# Design review: a minibinder against a ChrB C-terminal domain-containing protein

The target is a bacterial ChrB C-terminal domain-containing protein.

Target sequence: MKWVTRERPKIDRIACPWLIARFIDDAPEFLYVPAKDVLAVAEAQGAVPYDIPGVELSHVGELCSFDALLAKYKLDAPPLQQLAAIVRGADTSRLDLTPQSAGLYAISLGLSKKFSDDHEMLRYGMVMYDALYAWCESR

Starting binder sequence: HHHHFTPEERREVERILRIVRRIVRRLERILTRLRERIKAFRAQGNMRLAEIVTRITREVYTIWDEAERLKDELRRILRRN

This is the structural model for those sequences.
Amino acid sequence: MKWVTRERPKIDRIACPWLIARFIDDAPEFLYVPAKDVLAVAEAQGAVPYDIPGVELSHVGELCSFDALLAKYKLDAPPLQQLAAIVRGADTSRLDLTPQSAGLYAISLGLSKKFSDDHEMLRYGMVMYDALYAWCESR
Amino acid sequence: HHHHFTPEERREVERILRIVRRIVRRLERILTRLRERIKAFRAQGNMRLAEIVTRITREVYTIWDEAERLKDELRRILRRN
Repeated sequence: MKWVTRERPKIDRIACPWLIARFIDDAPEFLYVPAKDVLAVAEAQGAVPYDIPGVELSHVGELCSFDALLAKYKLDAPPLQQLAAIVRGADTSRLDLTPQSAGLYAISLGLSKKFSDDHEMLRYGMVMYDALYAWCESR
Repeated sequence: HHHHFTPEERREVERILRIVRRIVRRLERILTRLRERIKAFRAQGNMRLAEIVTRITREVYTIWDEAERLKDELRRILRRN
């Protein structure tokens, strides 16, 4: 399935592809386009839009797009709930929400600075989230 | 090794950040409403108005994206200084 969001991803746009690829879609394709083009690309290519205002899979109130995905796909396992809190703290600038939120924020910004290609950045982001999730499972 | 703001300078940048955050929230509400109007016009068969609102909505997404980026930059500036 194709998934589309705006280019120059940040915390939610690395965390969400990880969740999709590991728990939701066996063969995902991730598209990054200018914000103005997300909905047109979603319609033209049959892609699911996320993390953009006015779509189902976006942040609402104190919750982020990662939280929206968990709710839609009924993913309530305790390690995912722990990871969701970490992501929420990093994405909403509540860096004290969990002990790991500030660290995730810093590394996520570092990835964005290090890699200008969104797909290359995502490859390393996937390894980071695999490791963080493994830590959540071992708790 | 970063330049520090005076208390007055920090207060001014914080004031600007509050304004930009308010703009971002308003733009998000506008985008949600525009999306709903597009769906309603399409359901009514009013494709002309749906297309007009679609073109407006694309421009509002561009403005929202720029405001969002400014908000994040102001947050980084406050953390560094």

All structures and outcomes here are computed predictions, plausible but not verified by measurement.

## 1. E68D

Binder E68, on helix 2, only grazes target K10 in the starting design, the first reference. The E68D variant is predicted to perform better against the target and becomes the reference. D68 forms salt bridges with target R6 and K10, while binder R69 gains a hydrogen bond to the target E7 backbone but also approaches the like-charged R6. Since the charge is unchanged, the shorter side chain probably positions its carboxylate better.

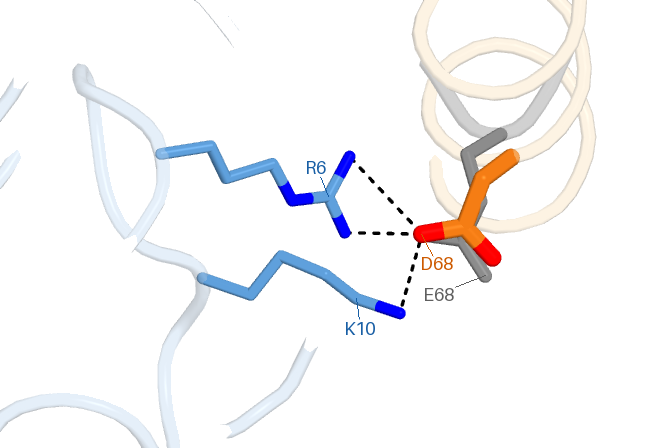
E68D, with the old side chain in gray, the new one in orange, and target R6 and K10 in blue. Each close-up shows one of several predicted models, with close polar atoms joined by dashes; only those that persist from model to model count as bonds in the text.

## 2. R76K

Binder R76, on helix 2, rests against target L109, near the positive charge of target K113. The computed verdict on R76K is inconsequential, and the reference stands. Lysine keeps the L109 contact, and although the K113 clash of charges disappears, binder R75 now lies near target K10. One long basic side chain seems to serve as well as another.

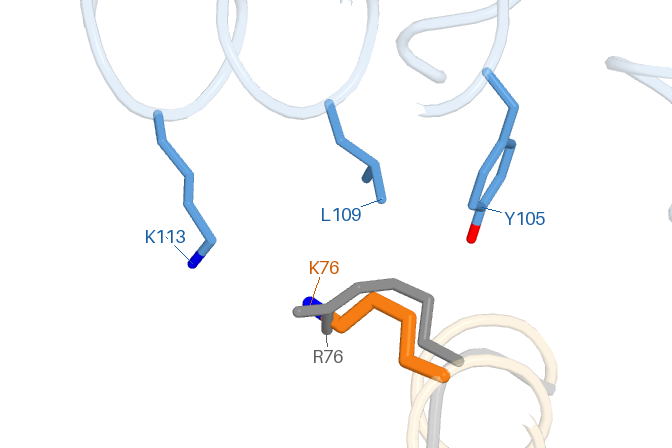
R76K beside target Y105, L109 and K113.

## 3. R79F

Binder R79, near the end of helix 2, touches target L95. R79F gives a better predicted binder and is carried forward. The ring lies against target L95, Y105, A106 and L109, a largely nonpolar patch that likely suits phenylalanine better than a charged group. Binder R75 also gains hydrogen bonds to the backbone of target A90 and D91, and binder W64 reaches target A35.

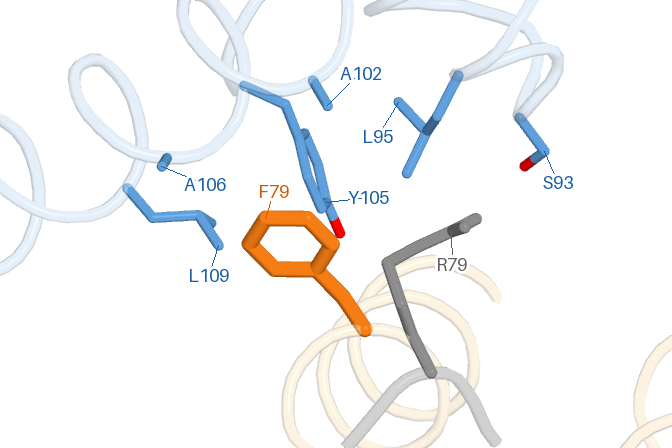
R79F among target L95, A102, Y105, A106 and L109.

## 4. R75E

Binder R75, on helix 2, hydrogen-bonds to target S93 and the A90 and D91 backbone, and leans on S93 and Y105. With R75E, predicted affinity is maintained, so the reference keeps arginine. Glutamate retains a hydrogen bond to S93 and forms a salt bridge with target K10, which may make up for the lost backbone bonds.

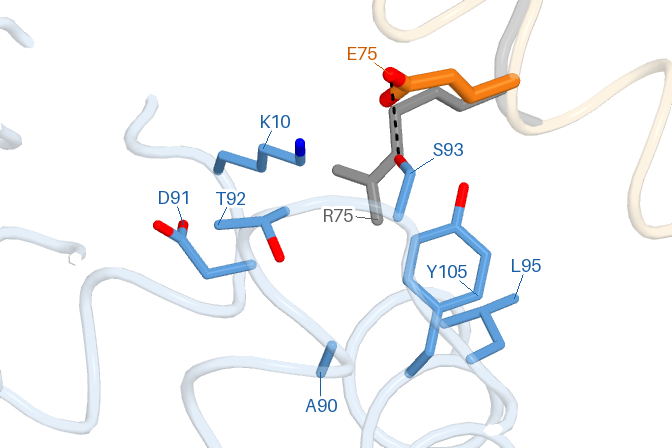
R75E with target K10, A90, D91, S93 and Y105.

## 5. W64L

Binder W64, on helix 2, contacts target R6, A35, I52 and P53. As far as predicted binding goes, W64L is strongly detrimental and is dropped. The variant cannot be placed reliably on the target, so its contacts are unknown. Leucine is probably too small to span the surface that the broad indole ring covers.

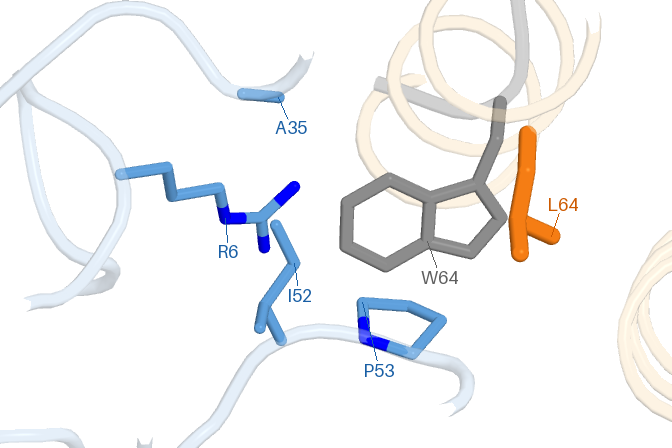
W64L with target R6, A35, I52 and P53.

## 6. R35M

Binder R35, on helix 1, lies against target L39 and G54 and hydrogen-bonds to the G54 backbone. The R35M variant is predicted to perform on par with the reference, which stays. Methionine keeps only the L39 contact, suggesting that nonpolar contact is enough here and the hydrogen bond is dispensable.

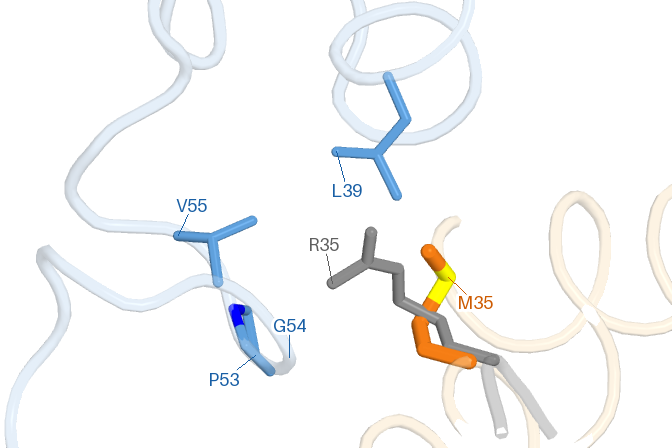
R35M near target L39, P53, G54 and V55.

## 7. R76F

Binder R76 touches target L109, and its backbone hydrogen-bonds to target Y105. The modelled verdict on R76F is inconsequential, and the mutation is not kept. Both contacts persist. Binder R21 gains a hydrogen bond to target S93 and binder D72 meets target K10, but binder F79 loses L109. A second ring may simply redistribute contact on a patch that is already occupied.

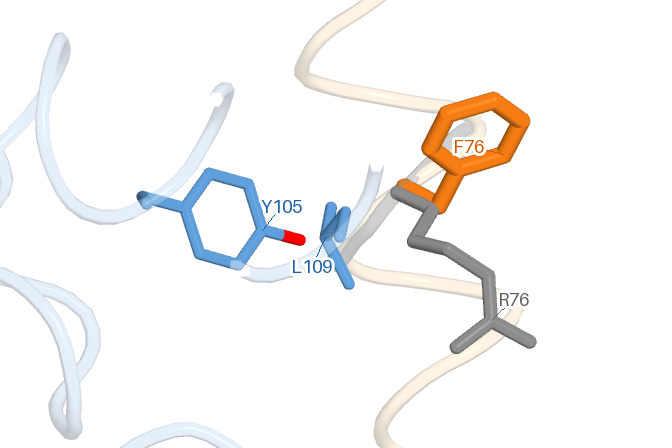
R76F beside target Y105 and L109.

## 8. L31R/D65M

Binder L31, on helix 1, sits against target P53, while binder D65, on helix 2, forms a salt bridge with target R6 and touches A35. L31R/D65M makes a far worse predicted binder and is discarded. No dependable binding arrangement emerges. The pair puts a charge at a nonpolar contact and removes an acid from beside R6; either or both could be responsible.

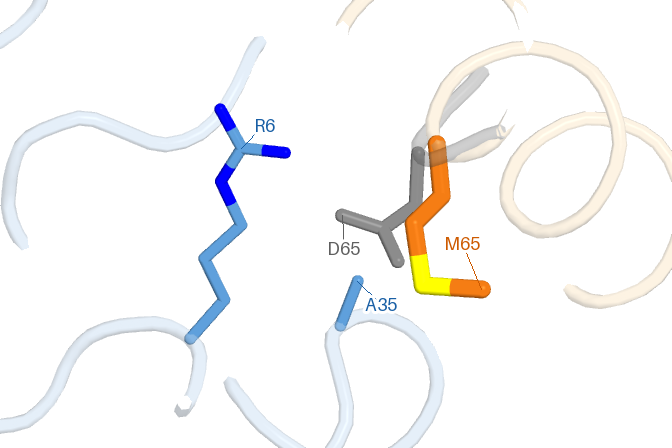
D65M with target R6 and A35, the variant overlaid on the earlier design's pose.

## 9. E28Y/D65W

Binder E28, on helix 1, touches target P53 and hydrogen-bonds to H59, while binder D65 pairs with target R6. With E28Y/D65W, expected affinity worsens sharply, and the reference is unchanged. The binder's placement is too uncertain to assign contacts. Two bulky rings may crowd the interface. Loss of D65 is shared with step 8, which casts suspicion on the missing salt bridge, though neither step isolates it.

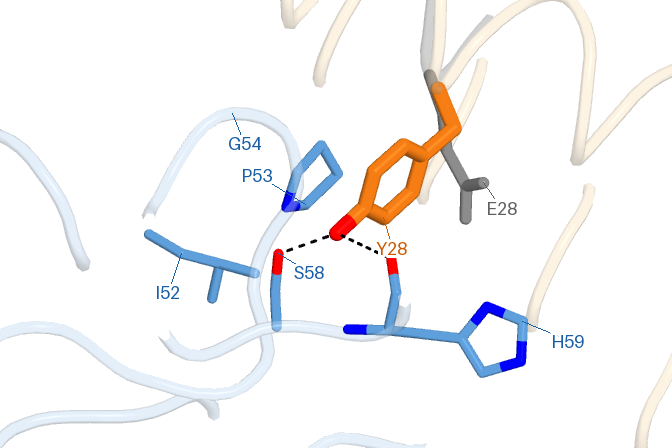
E28Y with target I52, P53, G54, S58 and H59.

## 10. D68P/K71Q

On helix 2, binder D68 bridges target R6 and K10, and binder K71 sits near the like-charged K10. For modelled binding, D68P/K71Q is strongly detrimental and is rejected. P68 touches K10 without either salt bridge, Q71 makes no lasting contact, and binder R69 and R75 lose hydrogen bonds to the backbone of target E7 and A90, respectively. Proline removes the acid and tends to distort helices, a plausible cause, but the two mutations are not tested separately.

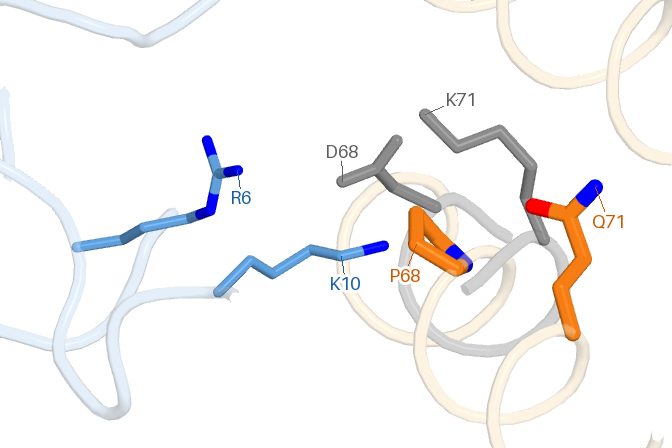
D68P/K71Q with target R6 and K10.

## 11. R69N

Binder R69, on helix 2, hydrogen-bonds to the backbone of target E7 and R8 and lies along R8, close to the positive R6. The R69N variant is predicted to match the reference and is not adopted. Asparagine only brushes R6, while binder R21 and D72 pick up contacts with target S93 and K10. Relief from charge repulsion may balance the lost hydrogen bonds.

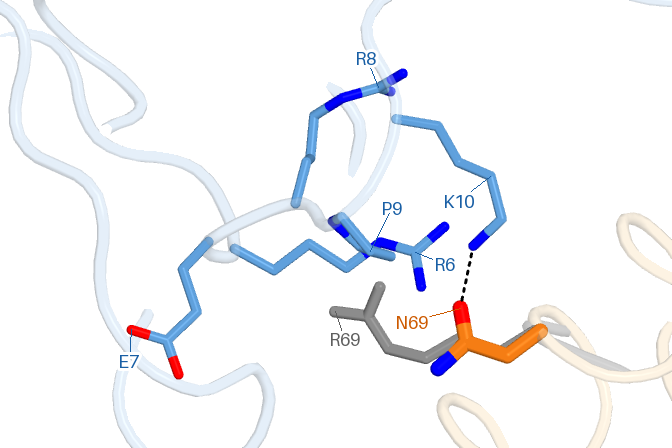
R69N near target R6, E7, R8, P9 and K10.

## 12. R35V/R76E

Binder R35 contacts target L39 and G54, with a hydrogen bond to the G54 backbone; binder R76 contacts target L109 and, through its backbone, Y105. The computed verdict on R35V/R76E is beneficial, and both mutations enter the reference. V35 keeps the packing without the hydrogen bond, and E76 keeps both of its contacts.

Binder R21 gains target S93 and binder D72 gains target K10, but the same happens without benefit in steps 7 and 11, so the contacts do not explain the result. A lower positive charge may suit this largely basic site, and neither mutation can take the credit alone.

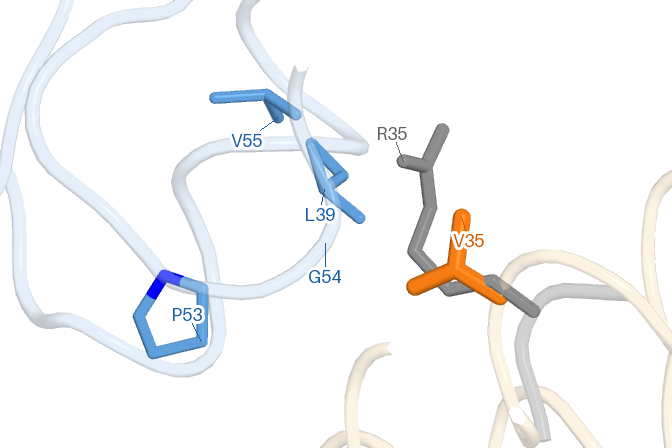
R35V with target L39, P53, G54 and V55.

## 13. R75Q

Binder R75 now hydrogen-bonds to the backbone of target A90 and T92 and touches T92 and Y105. R75Q brings no change in predicted binding, so arginine stays. Glutamine trades those contacts for one with target S93. Together with step 4, this suggests that the arginine's hydrogen bonds add little net benefit.

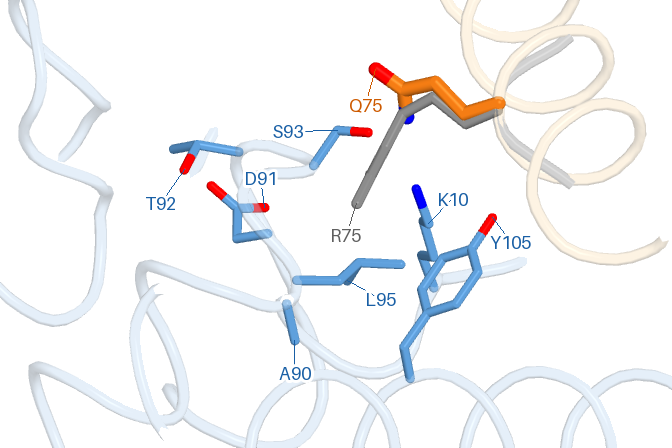
R75Q with target A90, T92, S93 and Y105.

## 14. E28R

In the current reference, binder E28 rests on target P53. With E28R, computed affinity is maintained, and the reference stands. Arginine touches both P53 and target H59. Tolerance of a reversed charge suggests that the contact relies on the side chain's flexible carbon stem more than its tip.

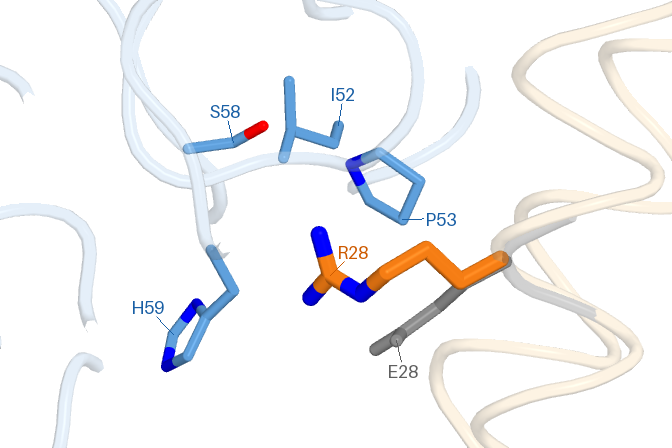
E28R near target I52, P53, S58 and H59.

## 15. R21H

Binder R21, on helix 1, hydrogen-bonds to target S93. As far as predicted binding goes, R21H is neutral and is not carried forward. Histidine has no consistent target partner, and binder R75 loses its contact with target Y105. The bond to S93 is probably peripheral.

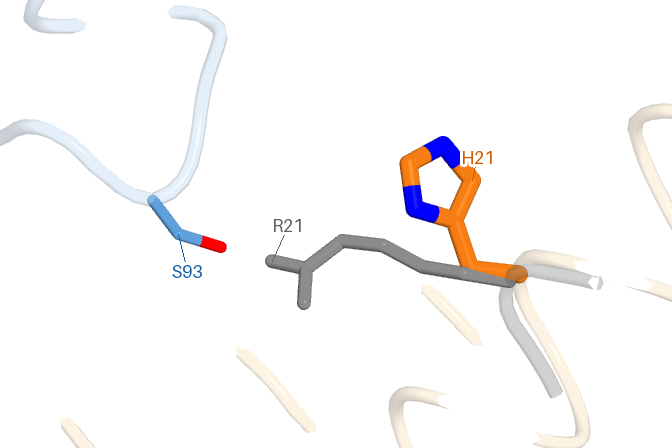
R21H with target S93.

## 16. E8R/D72S

Binder E8, on helix 1, has no stable contact with the target; binder D72, on helix 2, touches target K10 and forms a salt bridge with R13. The E8R/D72S variant is predicted to perform on par with the reference, which is retained. The new arginine stays uninvolved, and S72 only skims target K10 and Y105. Binder R69 swaps its hydrogen bond to target R8 for packing and nears R13. The D72 salt bridge appears expendable, at least in this pairing.

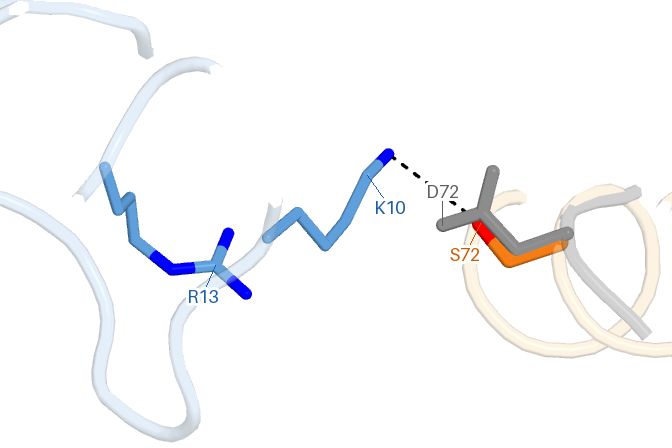
D72S with target K10 and R13.

## The best design and what the target wants

The best design is the reference from step 12, carrying R35V/E68D/R76E/R79F. It is predicted to bind far better than the start, with a confidently modelled interface.

Final binder sequence: HHHHFTPEERREVERILRIVRRIVRRLERILTRLVERIKAFRAQGNMRLAEIVTRITREVYTIWDEADRLKDELREILFRN

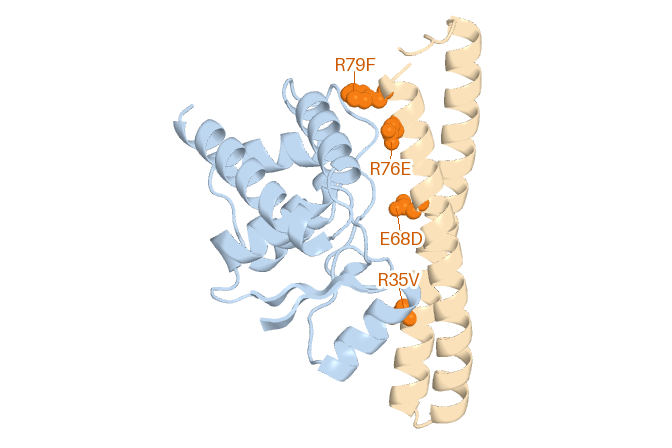
The final complex, with the target in pale blue, the binder in pale orange and side chains that differ from the start as orange spheres.

The predictions favor an interface carried mainly by binder helix 2. It needs a large aromatic at W64, against target R6, A35 and P53, and benefits from a hydrophobic ring at F79, on target L95, Y105, A106 and L109. Binder Y61 also makes broad contact around target A35, L39 and P53, although no step tests it. Between these aromatics, the predictions favor short acids facing the target's basic residues: binder D68, which pairs with R6 and R13 in the final model, and probably D65, which pairs with R6.

On helix 1, nonpolar L31 and V35 cover target P53, L39 and G54, with V35 supported only together with E76. Binder positions 21, 28, 69, 72 and 75 each accept another polar residue with little predicted change, so a visible hydrogen bond or salt bridge need not be an important one.

The predictions argue against shrinking W64 to leucine. On the less direct evidence of paired mutations, they also argue against hydrophobic replacements for binder D65, proline at 68, a charge at 31 and a bulky ring at 28.